# Side-chain changes in a minibinder against NrdR

The target was the transcriptional repressor NrdR from *Lachnoclostridium phytofermentans*.

Target sequence: MKCPFCGKENTRVIDSRPADDCSSIRRRRQCDECSKRFTTYEKVETIPLVVIKKDNNREPYDRSKIEAGVFRSCHKRPISVDQINALVDEVENTIFNLEEKEVPSNKIGEIVMDKLKSLDAVAYVRFASVYREFKDVNTFMNELKKILDHEHV

Starting binder sequence: SKELERLFNMFMEARKKMAELGLEGYGIFEVMDKFKVDPEALKYYDLIHKIFDAIDAEVYRLRQ

Predicted starting complex, target first:
């Protein structure tokens, strides 16, 4: 690792311990060339994620927008807050495992719908009815009836 | 049932209004920004969810 004082790459770790936040490792390093000591933090890489909107404008990823849509779609469903939070965590992990700097907004919506469908079919239809096109009234009505009938059994 | 048909028709009208506001085909991130700046968009978003609440209630009632 490059020394921030002399610019030489001969530096070594002399101490390592968990940081107070438990999400990073604090390391003391010493330069072999100038003998100066410095501290580095090792943490899980958080990729700065940018969402590409339909108009090609970009915005920083914001978890709370996903949370708001999911919470609203789960209204009056037998789904706990813990289940919703776990679903949003899974969505975030799926997005970050794409390992892309920029992700289209509609792809995020598709990931959410896929997870919702496995959790609660009614919440899935409610979310999809706001965030994607239904081109056929009869197809939508039949899909909803099938979902509600399955929950009756 | 007649009430379910009425509720589905109300849903389709609300979806049409959202499409007229340019929200059809938008992802969750575009829609949430629109809600912050357009009270009419938020109105139809809220209406769609209320209609689904009524649909859920009517289906539960019919299953009694």
């Amino acid at each position: 690792m490059k020394c921030p004082f002399c610019g030489k790459e001969n530096t070594r770790v002399i101490d390592s311990r968990p940081a107070d936040d438990c999400s990073s490792i604090r390391r003391r390093r010493q330069c072999d060339e100038c003998s100066k000591r410095f501290t580095t933090y090792e943490k899980v890489e958080t990729i700065p994620l940018v969402v590409i909107k339909k108009d090609n404008n970009r915005e920083p990823y914001d978890r709370s927008k996903i949370e708001a849509g999911v919470f609203r779609s789960c209204h009056k469903r037998p789904i706990s807050v813990d289940q919703i939070n776990a679903l949003v965590d899974e969505v975030e992990n799926t997005i970050f495992n794409l390992e892309e700097k920029e992700v289209p907004s509609n792809k995020i919506g598709e990931i959410v719908m896929d997870k919702l469908k496995s959790l609660d079919a009614v919440a899935y239809v409610r979310f999809a009815s706001v965030y994607r096109e239904f081109k056929d009234v009869n197809t939508f009505m039949n899909e909803l009836k099938k979902i509600l009938d399955h929950e009756h059994v | 049932s007649k009430e379910l048909e009425r509720l589905f028709n109300m849903f389709m009208e609300a979806r049409k209004k959202m499409a007229e506001l340019g929200l059809e085909g938008y992802g969750i991130f575009e829609v949430m920004d629109k809600f912050k700046v357009d009270p009419e968009a938020l109105k139809y978003y809220d209406l769609i969810h209320k209609i689904f609440d009524a649909i859920d209630a009517e289906v539960y009632r019919l299953r009694q």

All structures and all shifts in binding were predicted by computation, and none was checked by experiment.

## Helix 3, helix 2 and the loop after helix 1

The first variant changed Phe52 to Ala in the binder's helix 3 and was predicted to be deleterious. The phenyl ring had rested against target Val125, Arg126, Ser129 and Phe140, and the residue's backbone had formed a hydrogen bond with that arginine. With alanine, the binder could not be placed reliably on the target, so there were no new contacts to interpret. The ring probably helped to seat this particular sequence, and the starting binder remained the parent sequence.

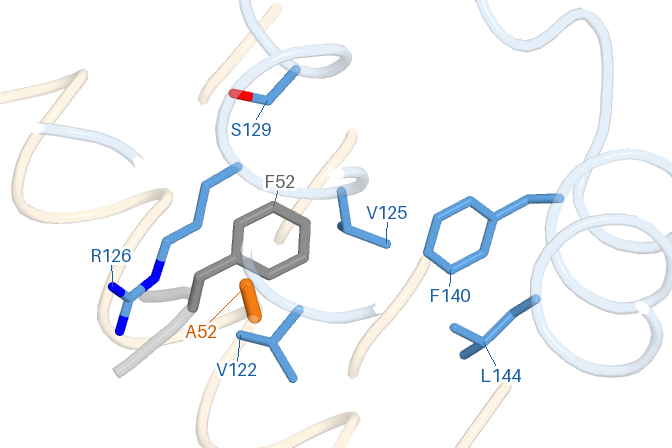
Phe52 to Ala, with the old side chain in gray, the new one in orange, and target residues including Val125, Arg126 and Phe140 in blue. In every panel, a dashed line is a polar contact in that particular model; a bond that most other predictions lack is treated as absent in the text.

Glu24 to Gly in the loop, paired with Phe29 to Tyr in helix 2, was predicted to be neutral. Glycine removed a negative charge from beside target Glu133 and made a backbone hydrogen bond to target Lys54. Tyrosine kept most of the old ring's neighbors, including target Val51, Tyr61 and Ile108, but lost target Ile66 and hydrogen-bonded to the backbone of target Asp62. The changes may each have mattered little, or may have offset one another. Neither was kept.

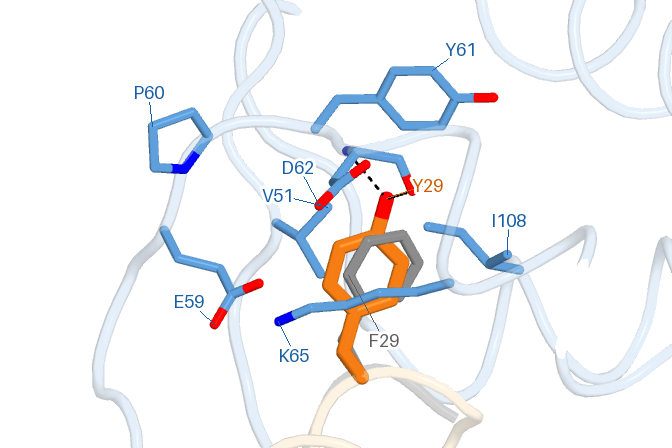
Phe29 to Tyr, among target Val51, Tyr61, Asp62, Lys65 and Ile108.

Changing Phe35 to Ile in helix 2 was expected to enhance affinity greatly, and this variant became the parent sequence. Neither side chain touched the target steadily, so direct contacts did not explain the gain. Elsewhere, binder Tyr26 reached target Tyr131, while binder His49 gained contact with target Val130 and a backbone hydrogen bond to target Arg126. Contacts with target Glu133 and Lys76 fell away. The smaller, branched residue may have let the binder's helices settle differently against the target.

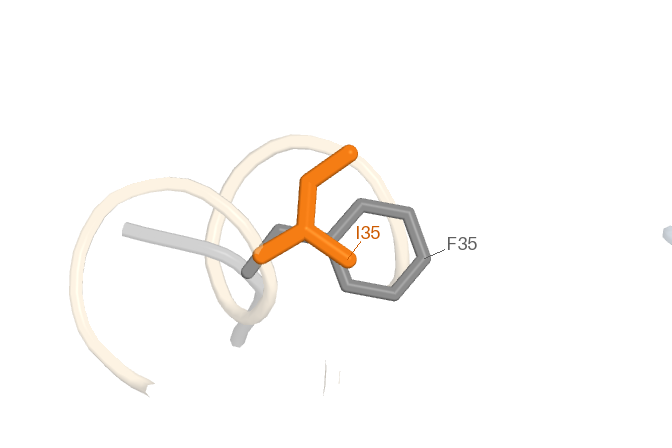
Phe35 to Ile, with no target residue near enough to be drawn.

Tyr26 to Ala, in the loop, came out level with the parent sequence in the prediction and was not adopted. Tyrosine had lain against target Val130 and Tyr131, whereas alanine only grazed target Lys54 and Tyr131. The ring's contacts were apparently dispensable: a large side chain can touch a target without adding much to predicted affinity.

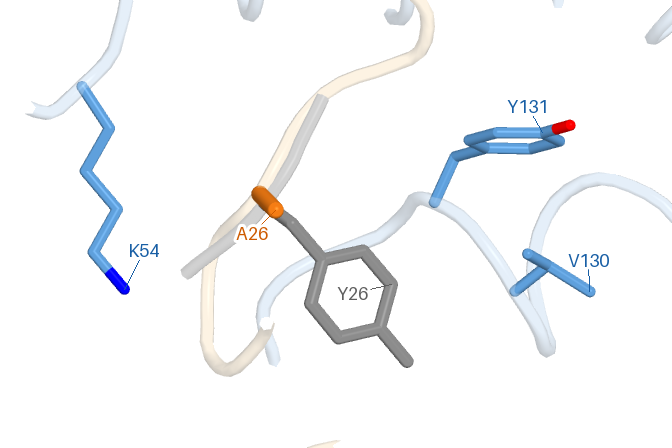
Tyr26 to Ala, near target Lys54, Val130 and Tyr131.

Val31 to Ala, in helix 2, came out behind in the prediction and was dropped. Valine had leaned on the ring of target Tyr131, which alanine could scarcely reach. Valine's branched methyl groups suit an aromatic surface, and removing them probably left this nonpolar patch less well covered.

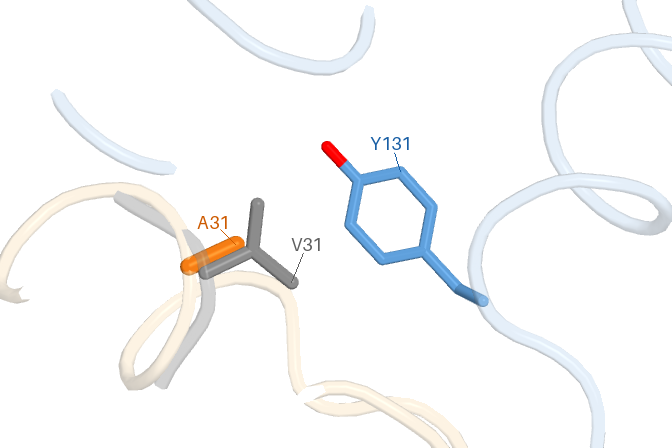
Val31 to Ala, beside target Tyr131.

## Helix 1 and the target-facing sides of helices 2 and 3

Replacing Leu4 with Asp, near the start of helix 1, was expected to reduce affinity sharply, so leucine stayed. It had lain along target Lys145, but aspartate found no lasting partner, not even that oppositely charged lysine. Binder Tyr26 and Tyr60 also lost touch with target Tyr131 and His152, respectively. Aspartate is short, costly to shield from water and a poorer helix former than leucine, so it may have disturbed the binder's own packing as well as the interface.

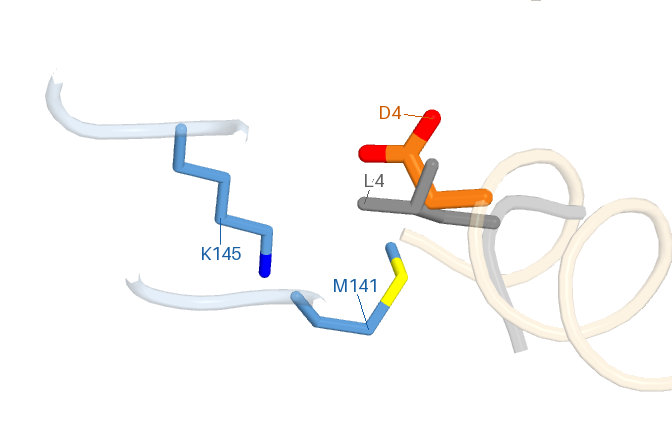
Leu4 to Asp, with target Met141 and Lys145.

Phe52 to Arg, in helix 3, was predicted to be strongly deleterious and was rejected. In the parent sequence, the ring sat among target Val122, Val125, Arg126 and Leu144. The arginine variant gave no dependable model of the complex. A plausible reason is that it brought a positive charge into a mostly hydrophobic site already bordered by a target arginine.

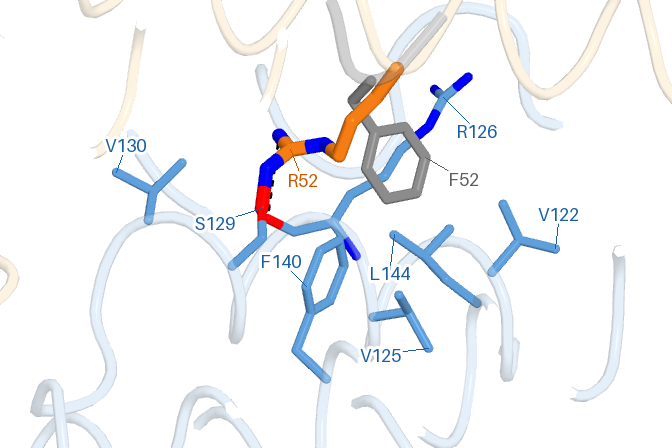
Phe52 to Arg, among target Val122, Val125, Arg126, Phe140 and Leu144.

At the end of helix 3, Arg63 to Ala was expected to leave affinity about the same. A salt bridge to target Asp149 gave way to contact between alanine and target His152. Ion pairs at the edge of an interface often contribute little, because water solvates the separated charges well, and that may have applied here. The parent sequence kept its arginine.

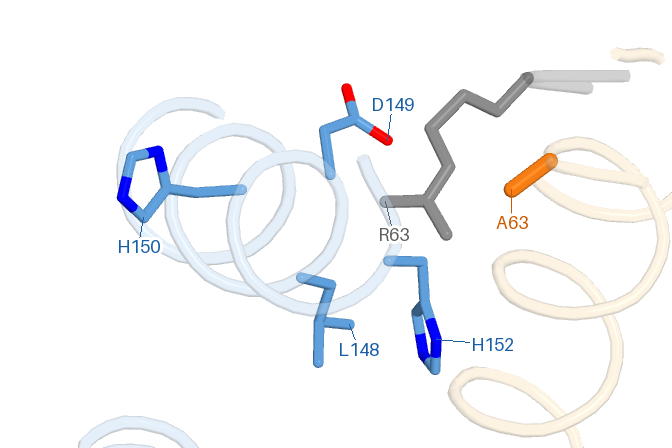
Arg63 to Ala, near target Leu148, Asp149 and His152.

His49 to Ala, in the middle of helix 3, came out far behind in the prediction. Histidine had fitted against target Arg72, Arg126 and Val130, hydrogen-bonding to Arg126 through both side chain and backbone. Alanine retained only a glancing contact with target Arg72. The imidazole ring offers a flat surface together with polar atoms, which probably suited a site lined by arginines and a valine. The change was discarded.

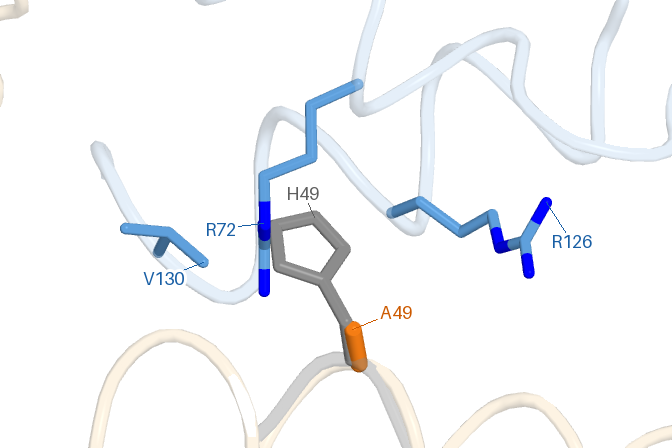
His49 to Ala, with target Arg72, Arg126 and Val130.

Phe52 to Ala was then tried in the parent sequence carrying Ile35, where it was expected to reduce affinity greatly. Of the ring's partners, target Val122, Val125, Arg126 and Leu144, alanine kept only the arginine. The losses spread: binder Arg15 parted from target Phe134, binder Tyr26 left target Tyr131, and binder His49 no longer nestled against target Arg126. In this background, removing the ring seemed to loosen a broad area, and the variant was set aside.

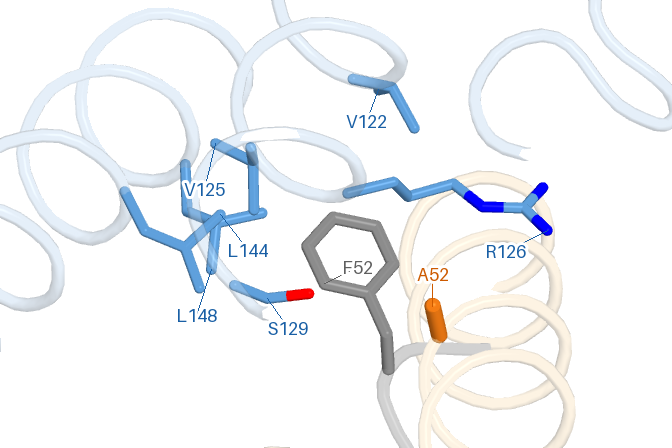
Phe52 to Ala, facing target Val122, Val125, Arg126 and Leu144.

A variant combining Ile28 to Tyr in helix 2 with His49 to Ala was predicted to be strongly deleterious and was not kept. Binder Ile28 had been tucked among target Lys65, Ile66, Phe127 and Tyr131, and no trustworthy arrangement emerged for the new complex. Tyrosine might have crowded that pocket. However, His49 to Ala had already fared very poorly alone, so the effect of the tyrosine could not be separated.

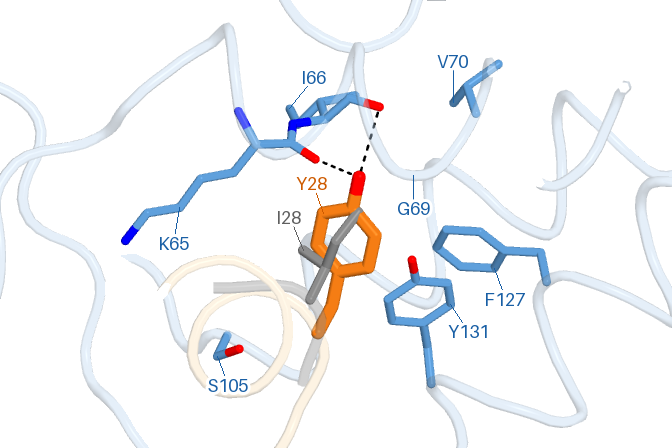
Ile28 to Tyr, among target Lys65, Ile66, Phe127 and Tyr131.

## Along helix 3

Asp56 to Val was predicted to be beneficial and joined Ile35 in the parent sequence. Aspartate had only brushed target Leu148 and His152, and valine made similarly light contact with target Val122 and Leu148. Some packing elsewhere was even lost, including that of binder Phe8 with target Leu144 and binder Phe11 with target Phe140. The contacts therefore gave no clear explanation, although an uncharged side chain may have been easier than a carboxylate to accommodate beside these hydrophobic residues.

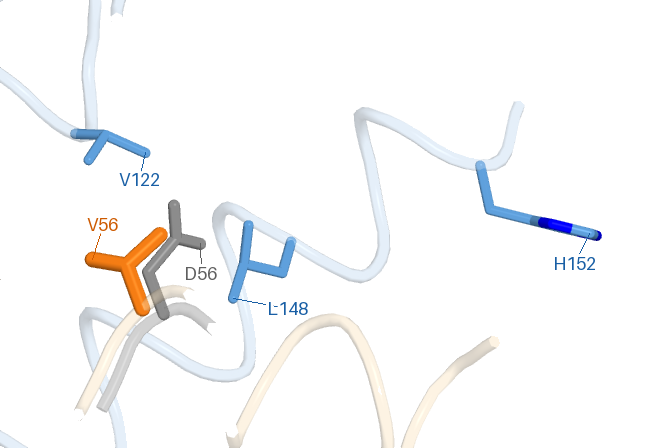
Asp56 to Val, near target Val122, Leu148 and His152.

Together, Leu4 to Tyr in helix 1 and Tyr45 to Ala in helix 3 came out behind in the prediction, and neither was carried forward. Binder Leu4 had no persistent target contact in this parent sequence, while its replacement reached target Met141 and Lys145. Binder Tyr45 had covered target Arg72, Val130 and Tyr131 and hydrogen-bonded to the last, whereas alanine merely skimmed the arginine and valine. The missing ring was the likelier cause, though the paired changes left that unproven.

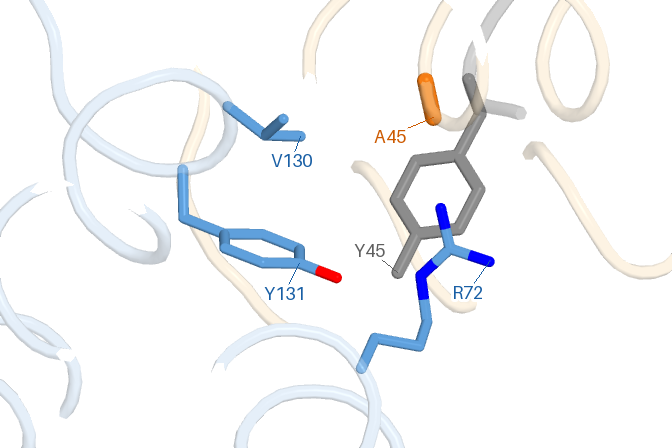
Tyr45 to Ala, with target Arg72, Val130 and Tyr131.

On its own, Tyr45 to Ile was expected to reduce affinity by a wide margin. Isoleucine held on to target Val130 but lost target Arg72 and Tyr131, and the hydrogen bonds between binder His49 and target Arg126 disappeared. Hydrophobicity alone seemed insufficient here. A long, flat aromatic side chain can lie against an arginine and reach a neighboring ring in a way that neither isoleucine nor alanine can. Tyrosine was retained.

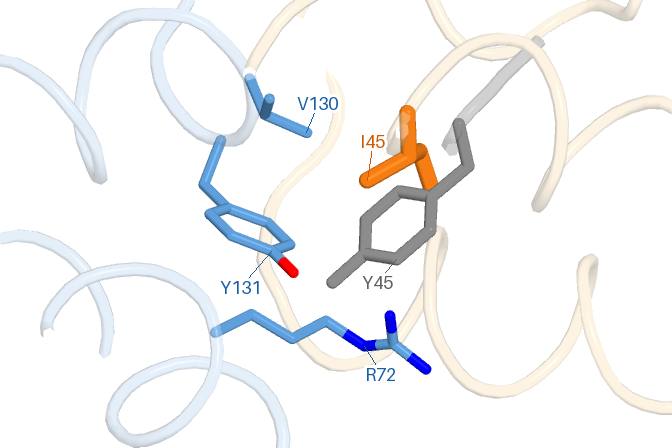
Tyr45 to Ile, with target Arg72, Val130 and Tyr131.

Tyr26 to Ala in the loop, combined with Phe52 to Ala, came out ahead in the prediction, and both changes entered the parent sequence. Binder Ala52 stayed against target Val125 and Arg126 but did not reach target Leu144. Position 26 remained marginal, trading a faint contact with target Arg132 for one with target Asn106. On either side of it, the backbones of binder Gly25 and Gly27 formed new hydrogen bonds to that asparagine. Helix 1 contacts shifted, and binder Asp33 lost its salt bridge to target Lys53.

In earlier parent sequences, Tyr26 to Ala alone had been predicted to be neutral and Phe52 to Ala deleterious. Removing both rings, with Val56 now present, may have allowed a different seating that brought the loop closer to the target. Neither change could be credited alone.

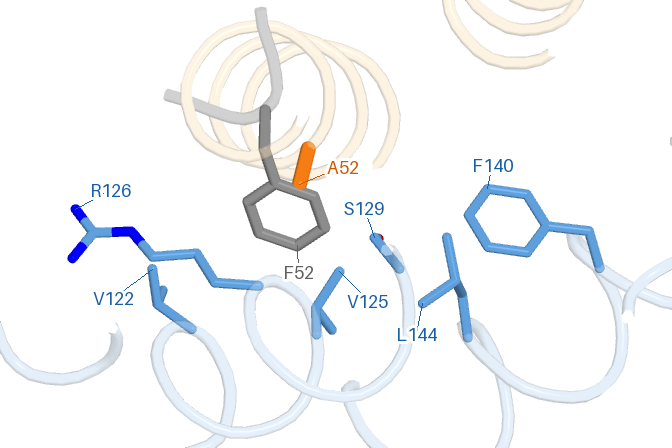
Phe52 to Ala, shown with target Val125, Arg126, Phe140 and Leu144.

## Helix 2 and its neighboring helices

Val31 to Leu with Ile35 to Glu, both in helix 2, was predicted to be strongly deleterious, and the parent sequence stood. Valine had touched target Val130 and Tyr131, while leucine touched only the tyrosine. Binder Ile35 had by now come to rest against target Arg72, but glutamate made no stable contact despite its complementary charge. The loop's hydrogen bonds to target Asn106 also vanished. Extra bulk at position 31, charge at position 35, or both may have upset the fit of helix 2.

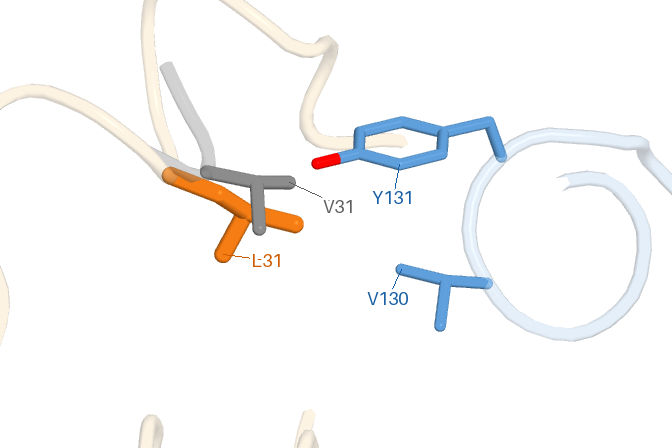
Val31 to Leu, beside target Val130 and Tyr131.

In helix 1, Phe11 to Leu was predicted to be neutral and was not taken up. Both side chains met target Ser129, and leucine exchanged target Phe134 for target Phe140. One hydrophobic contact apparently substituted for another, suggesting that the position did not require an aromatic ring.

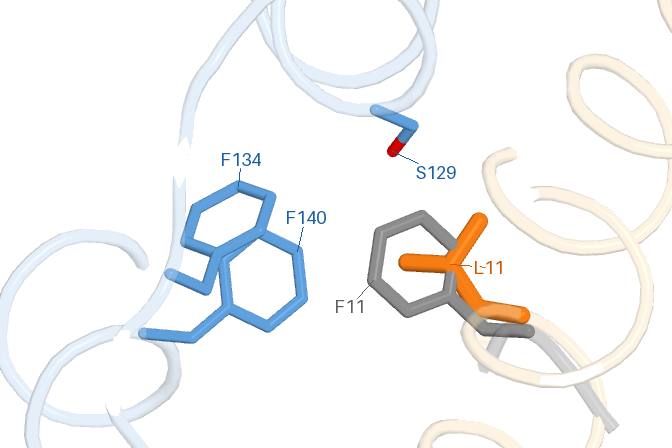
Phe11 to Leu, near target Ser129, Phe134 and Phe140.

Met32 to Glu in helix 2, along with Tyr60 to Glu in helix 3, came out about even in the prediction. Methionine had lain across target Ala68, Gly69 and Arg72. Its replacement formed a salt bridge with the arginine and a hydrogen bond to the glycine's backbone, while binder Glu60 gave up most of tyrosine's contact with target Leu148. The new polar bonds may only have repaid the lost packing and the cost of partly burying a charge. Neither change was kept.

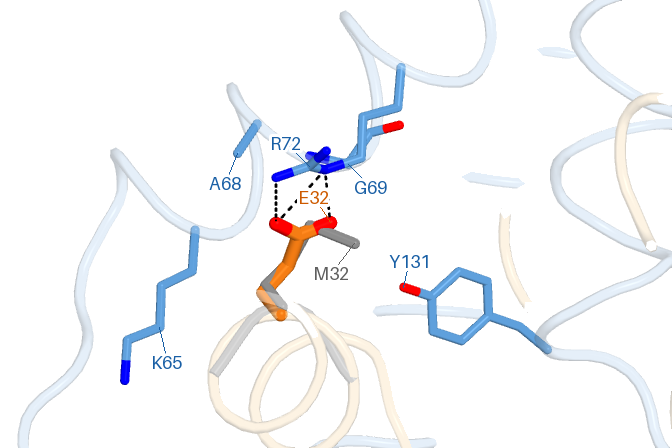
Met32 to Glu, with target Lys65, Ala68, Gly69 and Arg72.

## The interface as a whole

The best design carried Tyr26 to Ala, Phe35 to Ile, Phe52 to Ala and Asp56 to Val, and it came out far ahead of the starting binder in the prediction, with a confidently modelled interface.

Final binder sequence: SKELERLFNMFMEARKKMAELGLEGAGIFEVMDKIKVDPEALKYYDLIHKIADAIVAEVYRLRQ

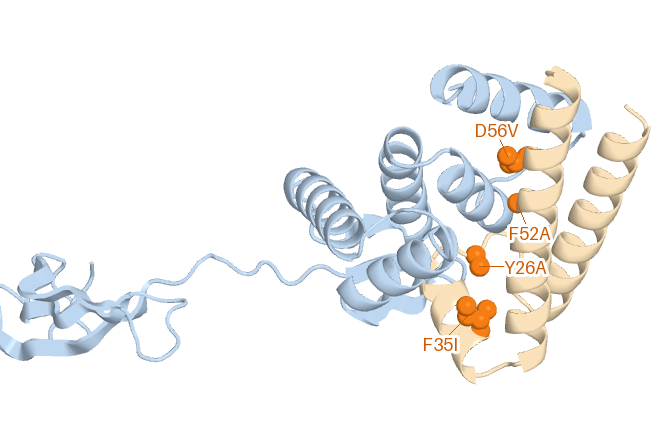
The final complex, with the target in pale blue, the binder in pale orange, and the side chains that differ from the start as orange spheres.

The predictions favored a binder that covered target Arg72, Arg126, Val130 and Tyr131 with closely fitting side chains: histidine at binder position 49, tyrosine at 45 and valine at 31. They also preferred isoleucine to phenylalanine at 35, and nonpolar residues to aspartate at 4 and 56. In the final model, binder Ile28 and Phe29 covered the hydrophobic surface around target Ile108, binder Arg15 bonded to the target backbone, and binder Asp53 paired with target Arg126, although no variant isolated those contributions.

Binder position 52 depended on its context. Phenylalanine was favored in the earlier sequences, and alanine only in company with Ala26 and Val56, where the loop backbone engaged target Asn106. Binder positions 11, 26 and 63 tolerated the substitutions tried.

The predictions argued against trimming binder Val31 or His49, replacing the ring of Tyr45 with an aliphatic side chain, and placing aspartate at 4 or arginine at 52. Salt bridges were gained or lost with little net change in expected affinity, so shape and nonpolar fit appeared to be the better guides for this target.